# Designing a minibinder against a Phenylobacterium ArsR/SmtB family transcription factor

A phenylalanine on the target's long C-terminal helix, with an arginine immediately before it, is the landmark of this site. The target is an ArsR/SmtB family transcription factor from Phenylobacterium, possibly one domain of the full protein, and the binder is a helical chain of 91 residues.

Target sequence: MDTFDALADPTRRQIIAMLARGERSAGEIAGRFPIAGPSVSRHLKVLRESGLVSYRQQATSRLYRLEPERLGEAREWMDAQLDAVKARFDRLGAHLDRIKDQEEGDG

Starting binder: SLKLIKEKMDILEEYIKDIKNPKLRKKAISILEGLKEAFDDDDDDDEDVKDILPVLDFSDFFNILEKMVKEKDFEAARKIRIDLKEIIEEL

Predicted starting complex, target first:
């Protein structure tokens, strides 16, 4: 599972942010989101298969946690993407400026 | 600075209300809530998470802006783009 694909879903990004603050059970994760529990389980499966999240068994519960080494690899990928994001926003701005000039000329 | 980013997010929230397409407006609201959570933290979170998650949220916002431009929602798209770019530059 590609790290980018695993993080493409905003809900999965919110789960990652929650786990950055500490280990959580699936129930604790489900209680923090207005989505159905089976959906949370599916999201956790995707995150686990990507290596971003693991769990340990505690009695009858699974405690989920971030995997720091895999997360560091994801950060390196994101550093490379930040400049591309900035460039995309600049090109859109230039496009919007051209449209505004045309609209005012058509006025 | 974190204070400036939070101020820009408050402004962004107001601009999002002007998105004409209600489906895109709802999606933008959801992304903004995630961005606010990434920057509104009462402890020192993992710095990798703080660096990673906003970049993807900005990319999702860009996709919304592209759809707004295709739907000719130009003024809302212009305001939102400017505010988002200012937030990105503070990273």
């Amino acid at each position: 599972m590609d790290t980018f694909d695993a993080l493409a879903d905003p809900t999965r990004r919110q789960i990652i942010a929650m786990l950055a603050r500490g280990e959580r059970s699936a129930g604790e994760i489900a209680g923090r989101f207005p989505i159905a529990g089976p959906s949370v389980s599916r999201h956790l499966k995707v995150l686990r298969e990507s290596g971003l999240v693991s769990y340990r068994q505690q009695a009858t519960s699974r405690l989920y946690r971030l995997e720091p080494e895999r997360l560091g690899e994801a950060r390196e990928w994101m550093d490379a993407q930040l400049d591309a994001v900035k460039a995309r926003f600049d090109r859109l701005g230039a496009h919007l400026d051209r449209i505004k000039d045309q609209e005012e000329g058509d006025g | 600075s974190l204070k400036l980013i939070k101020e820009k997010m408050d402004i962004l929230e107001e601009y999002i209300k002007d998105i004409k397409n209600p489906k895109l407006r709802k999606k933008a609201i959801s992304i903004l809530e995630g961005l606010k959570e990434a920057f509104d933290d009462d402890d020192d979170d993992d710095e990798d998470v703080k660096d990673i998650l906003p970049v993807l949220d900005f990319s999702d916002f860009f996709n919304i802006l592209e759809k707004m431009v295709k739907e000719k929602d130009f003024e809302a798209a212009r305001k939102i783009r400017i505010d988002l770019k200012e937030i990105i530059e503070e990273l």

All structures and binding outcomes here are computed, and none has been checked by experiment. Each trial makes one or more swaps in the template, meaning the best binder so far, and is compared with it.

Trial 1. With proline in place of Phe58 and tyrosine in place of Phe62, both in the binder's third helix, predicted binding is greatly reduced. In the template, Phe58 only grazes the target's Val85 and Phe89, while Phe62 rests against its Arg88, Phe89 and Leu92. The variant cannot be placed reliably on the target. Proline probably disrupts the helix, though the tyrosine may also contribute.

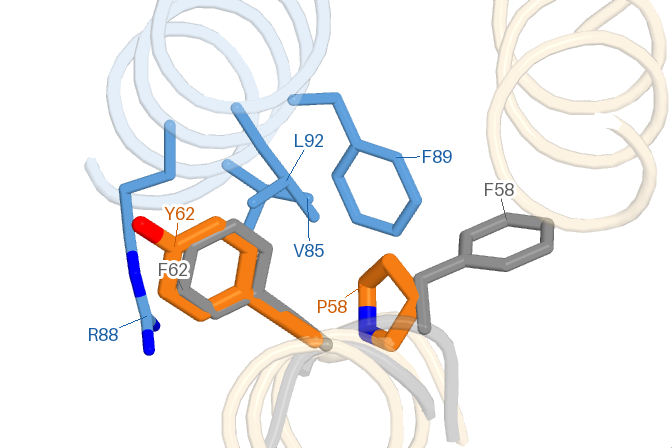
Proline in place of Phe58 and tyrosine in place of Phe62, overlaid on the template's pose, with old side chains gray, new ones orange and the target's Val85, Arg88, Phe89 and Leu92 blue. Only one of the repeated predictions is pictured each time, with dashes for its possible hydrogen bonds; the text counts only contacts that most of the models share.

Trial 2. Phenylalanine in place of Asp51 and histidine in place of Phe62 improve predicted binding. Asp51, in the third helix, touches only the target's Arg75, whereas the new ring also reaches Met78, Asp79 and Leu82. His62 keeps the old packing and adds hydrogen bonds to the side chain and backbone of the target's Arg88. Either gain could explain the result, and both swaps enter the template.

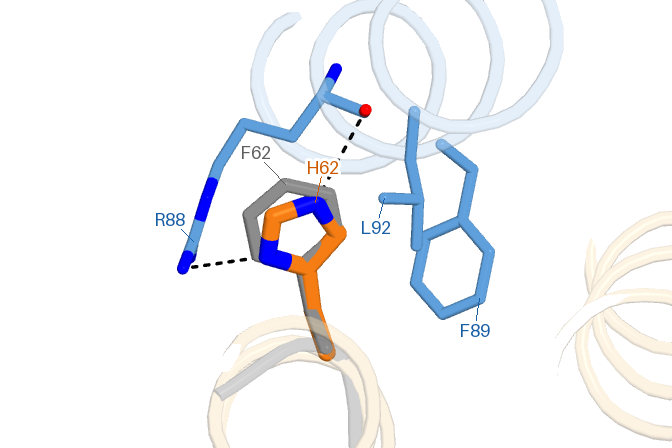
Histidine in place of Phe62, beside the target's Arg88, Phe89 and Leu92.

Trial 3. Tyrosine in place of Asp57, again in the third helix, gives improved predicted binding. A salt bridge to the target's Arg13 gives way to packing against that residue, and the binder's Leu53 and Leu56 lose contact with the target's Ile16 and Arg13 respectively. An aromatic ring can lie favorably against arginine, which may be worth more here than an exposed charge pair. Tyr57 is carried forward.

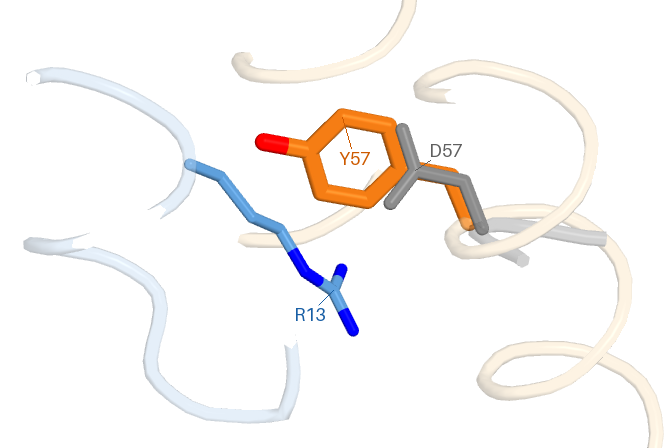
Tyrosine in place of Asp57, beside the target's Arg13.

Trial 4. The swaps are glycine in place of Asp42, isoleucine in place of Asp44, glutamine in place of Pro54 and isoleucine in place of Phe58, and predicted binding is improved. In the acidic loop before the third helix, positions 42 and 45 lose salt bridges to the target's Arg21, but Ile44 settles against its Ala17, where the aspartate only brushed Ala20. Ile58 makes firmer contact with the target's Phe89, and the binder's Ile88 gains the target's Leu82 and Val85. Position 54 has no lasting contact either way, though removing proline may steady the helix. No single swap can be credited, and all four join the template.

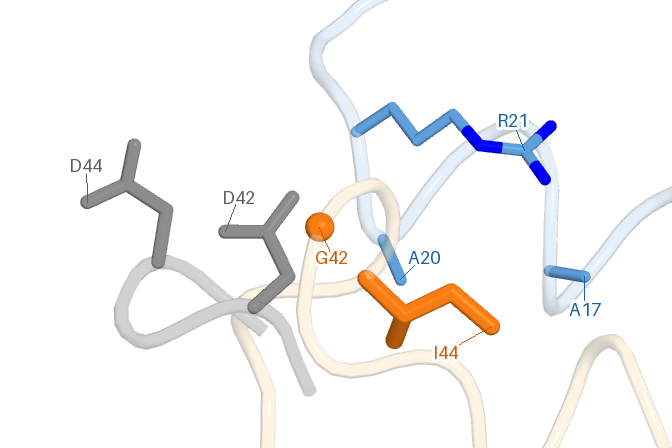
Isoleucine in place of Asp44 and glycine in place of Asp42, with the old binder overlaid on the new pose, near the target's Ala17, Ala20 and Arg21.

Trial 5. Glutamate in place of Asp43 and leucine in place of Ile88 leave predicted binding essentially unchanged. In the loop, Glu43 forms a salt bridge and a backbone hydrogen bond with the target's Arg21, which the aspartate hardly reaches. In the fourth helix, Leu88 trades the target's Leu82 for its Phe89. Neither swap is kept.

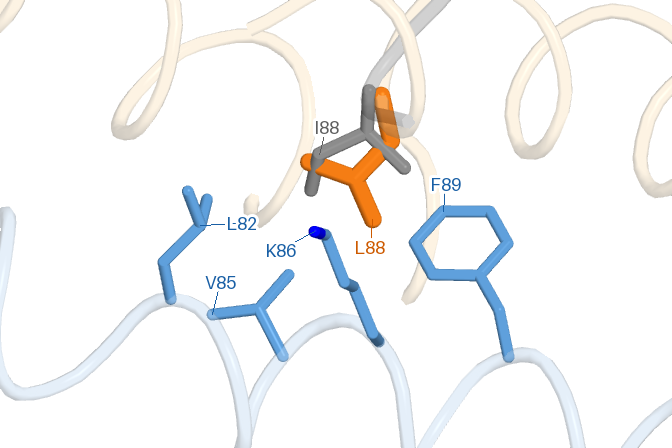
Leucine in place of Ile88, among the target's Leu82, Val85, Lys86 and Phe89.

Trial 6. With leucine in place of Ile88 alone, predicted binding is again about the same. Leucine retains the target's Leu82, Val85 and Lys86 and adds Phe89. This largely nonpolar patch seems to suit either isomer, and Ile88 stays.

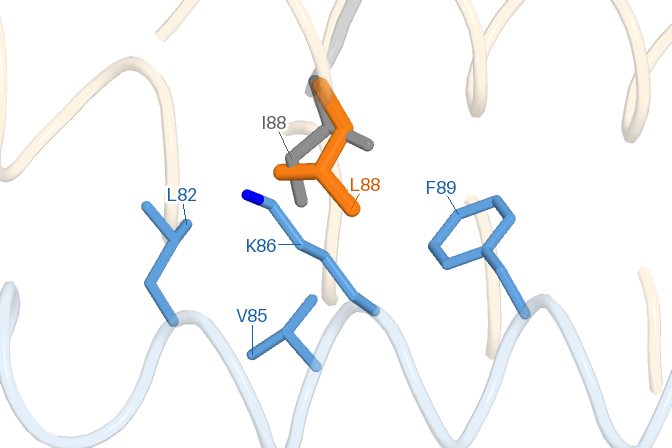
Leucine in place of Ile88, with the target's Leu82, Val85, Lys86 and Phe89.

Trial 7. Tryptophan in place of Phe51 and tyrosine in place of Phe74 reduce predicted binding. Trp51 still meets the target's Arg75, Met78 and Asp79, and Tyr74, in the fourth helix, still meets its Leu96 and Ile99. Apart from the binder's Leu91 leaving the target's Leu82, the contacts offer little explanation. Both phenylalanines stay.

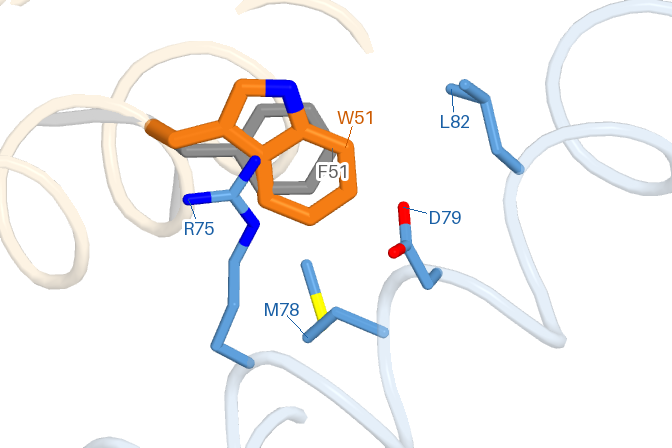
Tryptophan in place of Phe51, near the target's Arg75, Met78, Asp79 and Leu82.

Trial 8. Arginine in place of Lys85, in the fourth helix, makes no real difference to predicted binding. Both form a salt bridge with the target's Asp90, so either positive side chain appears to serve. Arginine also touches the target's Lys86, while the binder's Glu89 loses its salt bridge to that lysine. The template keeps Lys85.

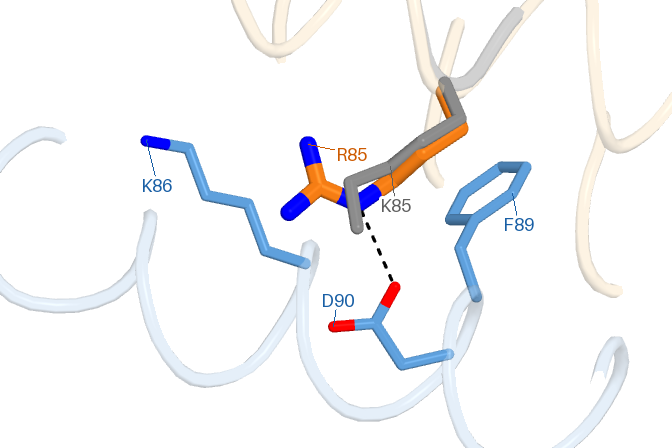
Arginine in place of Lys85, near the target's Lys86, Phe89 and Asp90.

Trial 9. For glutamine in place of Arg81 together with leucine in place of Ile88, predicted binding holds level. Gln81, in the fourth helix, no longer lies against the target's Phe89, but preserves the hydrogen bond to its backbone and the contacts with Leu92 and Gly93. Leu88 again exchanges the target's Leu82 for Phe89. Position 81 may need a hydrogen bond donor more than a charge. Neither swap is adopted.

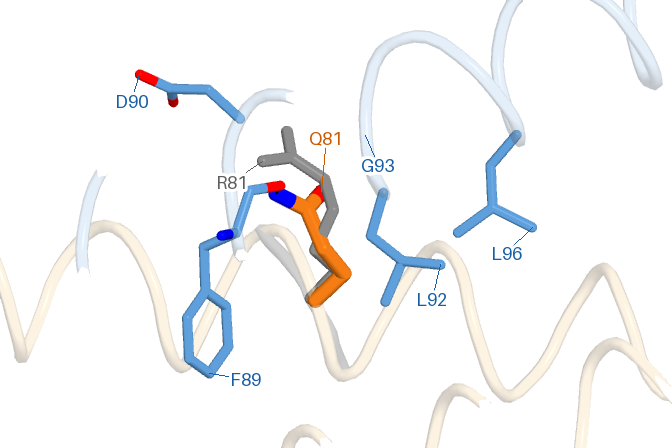
Glutamine in place of Arg81, near the target's Phe89, Leu92 and Gly93.

Trial 10. With arginine in place of Val49, histidine in place of Ser59, glutamate in place of Val69 and tyrosine in place of Phe74, predicted binding is sharply reduced. Val49, in the third helix, sits against the target's Ile16, Ala20 and Leu71, and arginine keeps only Ala20. His59 preserves a hydrogen bond to the target's Arg88, Glu69 gains one to its His95, and Tyr74 keeps the old contacts. A long, charged side chain on the nonpolar patch at position 49 is a likely cause, although Tyr74 also features in trial 7. The variant is dropped.

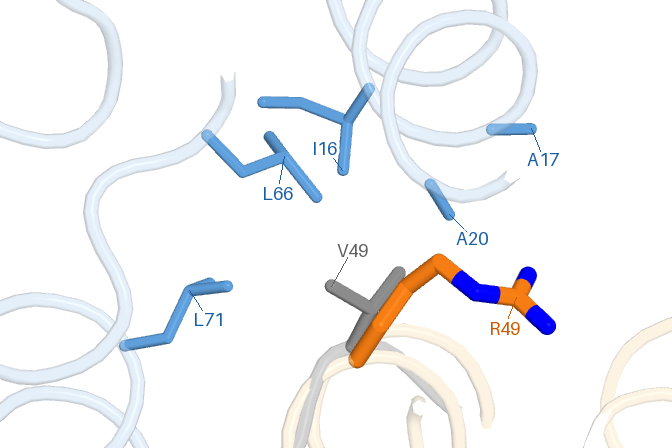
Arginine in place of Val49, near the target's Ile16, Ala20 and Leu71.

Trial 11. Glutamate in place of Asp43, on its own, leaves predicted binding much as it is. Both side chains only skim the target's Arg21, so the salt bridge of trial 5 looks unreliable. Asp43 remains.

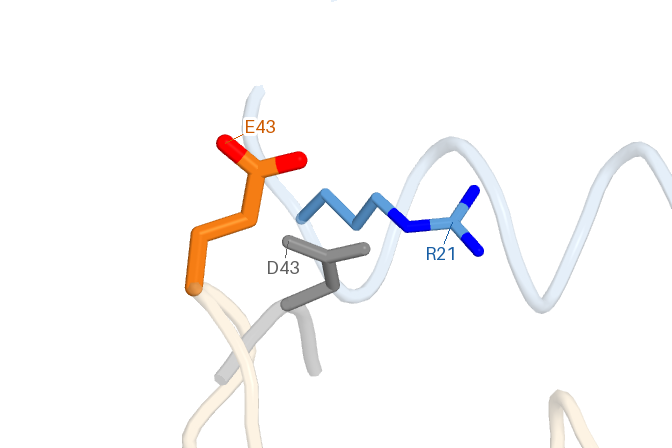
Glutamate in place of Asp43, near the target's Arg21.

Trial 12. With aspartate in place of Glu89, in the fourth helix, predicted binding is effectively unchanged. The shorter side chain loses the salt bridge to the target's Lys86, suggesting that this pair contributes little. The swap is not kept.

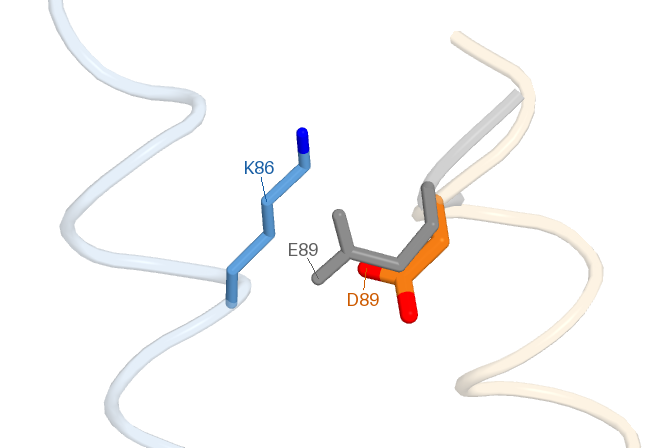
Aspartate in place of Glu89, near the target's Lys86.

Trial 13. Glutamine in place of Glu89 has no appreciable effect on predicted binding. Removing the charge also breaks the salt bridge and leaves only a faint touch on the target's Lys86, supporting the same reading. Glu89 stays.

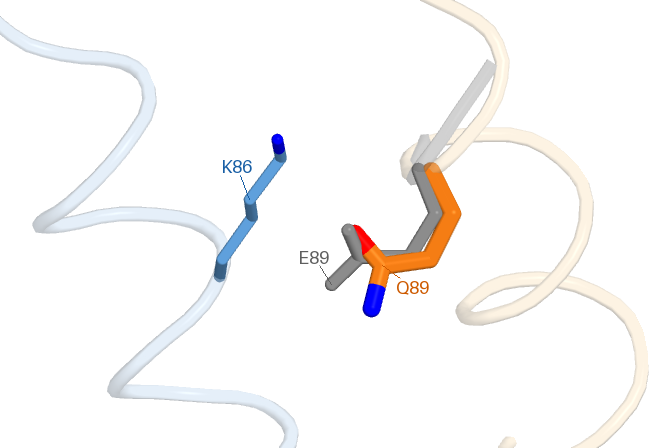
Glutamine in place of Glu89, near the target's Lys86.

Trial 14. The fourth helix takes valine in place of Ala77, glutamine in place of Arg81, glutamate in place of Leu84 and aspartate in place of Glu89, and predicted binding is greatly reduced. No dependable bound structure emerges. Gln81 and Asp89 are tolerated in earlier trials, so suspicion falls on the other two. Glu84 puts a charge where leucine covers the target's Phe89, and valine, near the target's Leu96, suits a helix less well than alanine. The template stands.

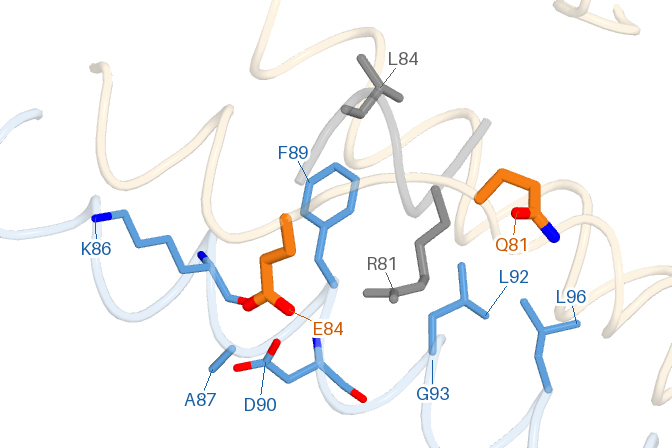
Glutamine in place of Arg81 and glutamate in place of Leu84, overlaid on the template's pose, near the target's Lys86, Phe89, Leu92 and Gly93.

Trial 15. Serine in place of Asp43 leaves predicted binding practically unchanged. A marginal contact with the target's Arg21 becomes a backbone hydrogen bond, but this loop position seems to matter little. Asp43 is retained.

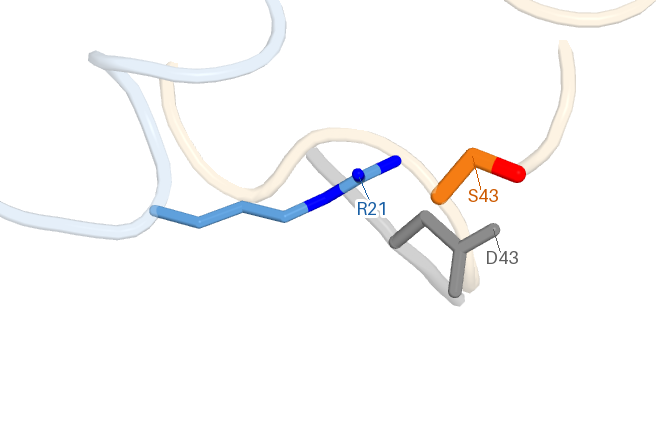
Serine in place of Asp43, near the target's Arg21.

Trial 16. Phenylalanine in place of Asp46, Leu65 and Arg78, with tryptophan in place of His62, reduces predicted binding severely. In the loop, Phe46 gains packing on the target's Ala20, Leu66 and Pro68, and in the third helix Phe65 adds the target's Leu96. However, Trp62 loses both hydrogen bonds to the target's Arg88, and Phe78, in the fourth helix, loses one to the backbone of Leu96. The binder's Ile58 also leaves the target's Phe89, and Arg81 loses its hydrogen bond there. The added bulk may unseat these interactions, and none of the swaps is kept.

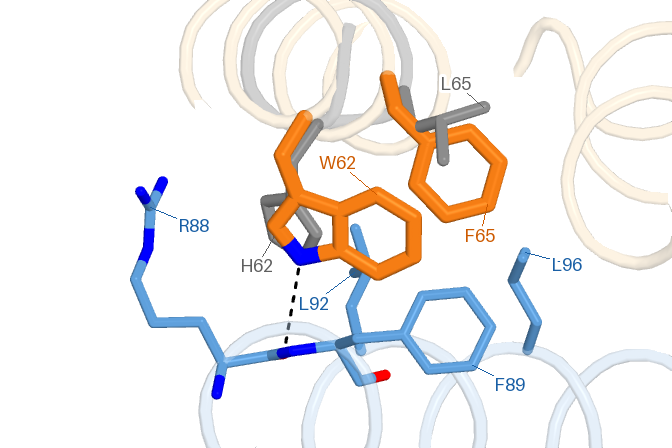
Tryptophan in place of His62 and phenylalanine in place of Leu65, near the target's Arg88, Phe89, Leu92 and Leu96.

Trial 17. With leucine in place of Asp43, phenylalanine in place of both Leu53 and Tyr57, and aspartate in place of Glu66, predicted binding is reduced. Position 43 remains peripheral, and Phe53 keeps the target's Arg13 while trading Ala17 for Ile16. Phe57 scarcely reaches Arg13, hinting that the tyrosine hydroxyl helps. In the third helix, Asp66 loses the salt bridge to the target's Arg88, and Ser59 loses its hydrogen bond to it. A looser hold on both arginines may explain the result, and the template stands.

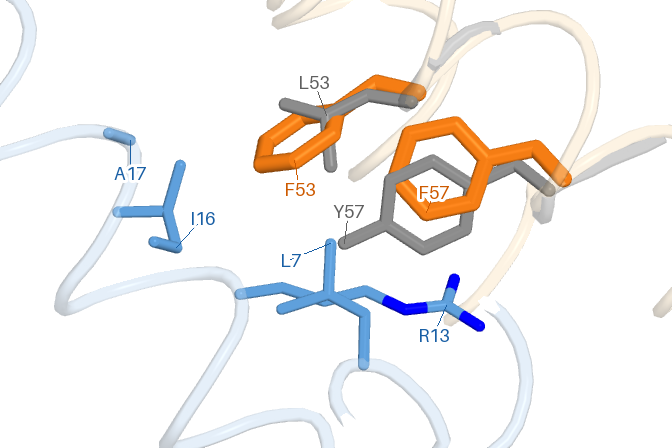
Phenylalanine in place of Leu53 and Tyr57, near the target's Arg13, Ile16 and Ala17.

The best design overall comes from trial 4 and carries Gly42, Ile44, Phe51, Gln54, Tyr57, Ile58 and His62. Its interface is modelled with confidence, and its predicted binding is greatly improved over the start.

Final binder: SLKLIKEKMDILEEYIKDIKNPKLRKKAISILEGLKEAFDDGDIDDEDVKFILQVLYISDFHNILEKMVKEKDFEAARKIRIDLKEIIEEL

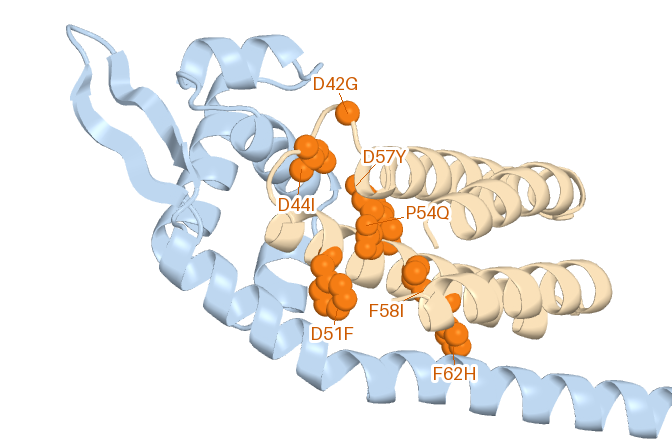
The final complex, with the target pale blue, the binder pale orange and side chains that differ from the start as orange spheres.

The predictions favor nonpolar packing from the binder's third and fourth helices. Ile58 and Leu84 cover the target's Phe89, Phe51 and Ile52 cover its Met78, and Val69 and Phe74 meet its Leu96. Aliphatic side chains at binder positions 44 and 49 suit the patch around the target's Ala17 and Ala20, and isoleucine or leucine serves at 88.

Around the target's Arg88, the models favor polar partners, namely Ser59, His62, Asn63 and Glu66, along with backbone hydrogen bonds from binder positions 78 and 81 further along the target's helix. Tyrosine at 57, facing the target's Arg13, is the one predicted gain traced to a single swap. Binder positions 43 and 89 tolerate several polar residues, and 85 takes lysine or arginine.

The predictions argue against proline at 58, charges at 49 or 84, and larger rings at 51, 62 or 74, though each of these is tested only alongside other swaps.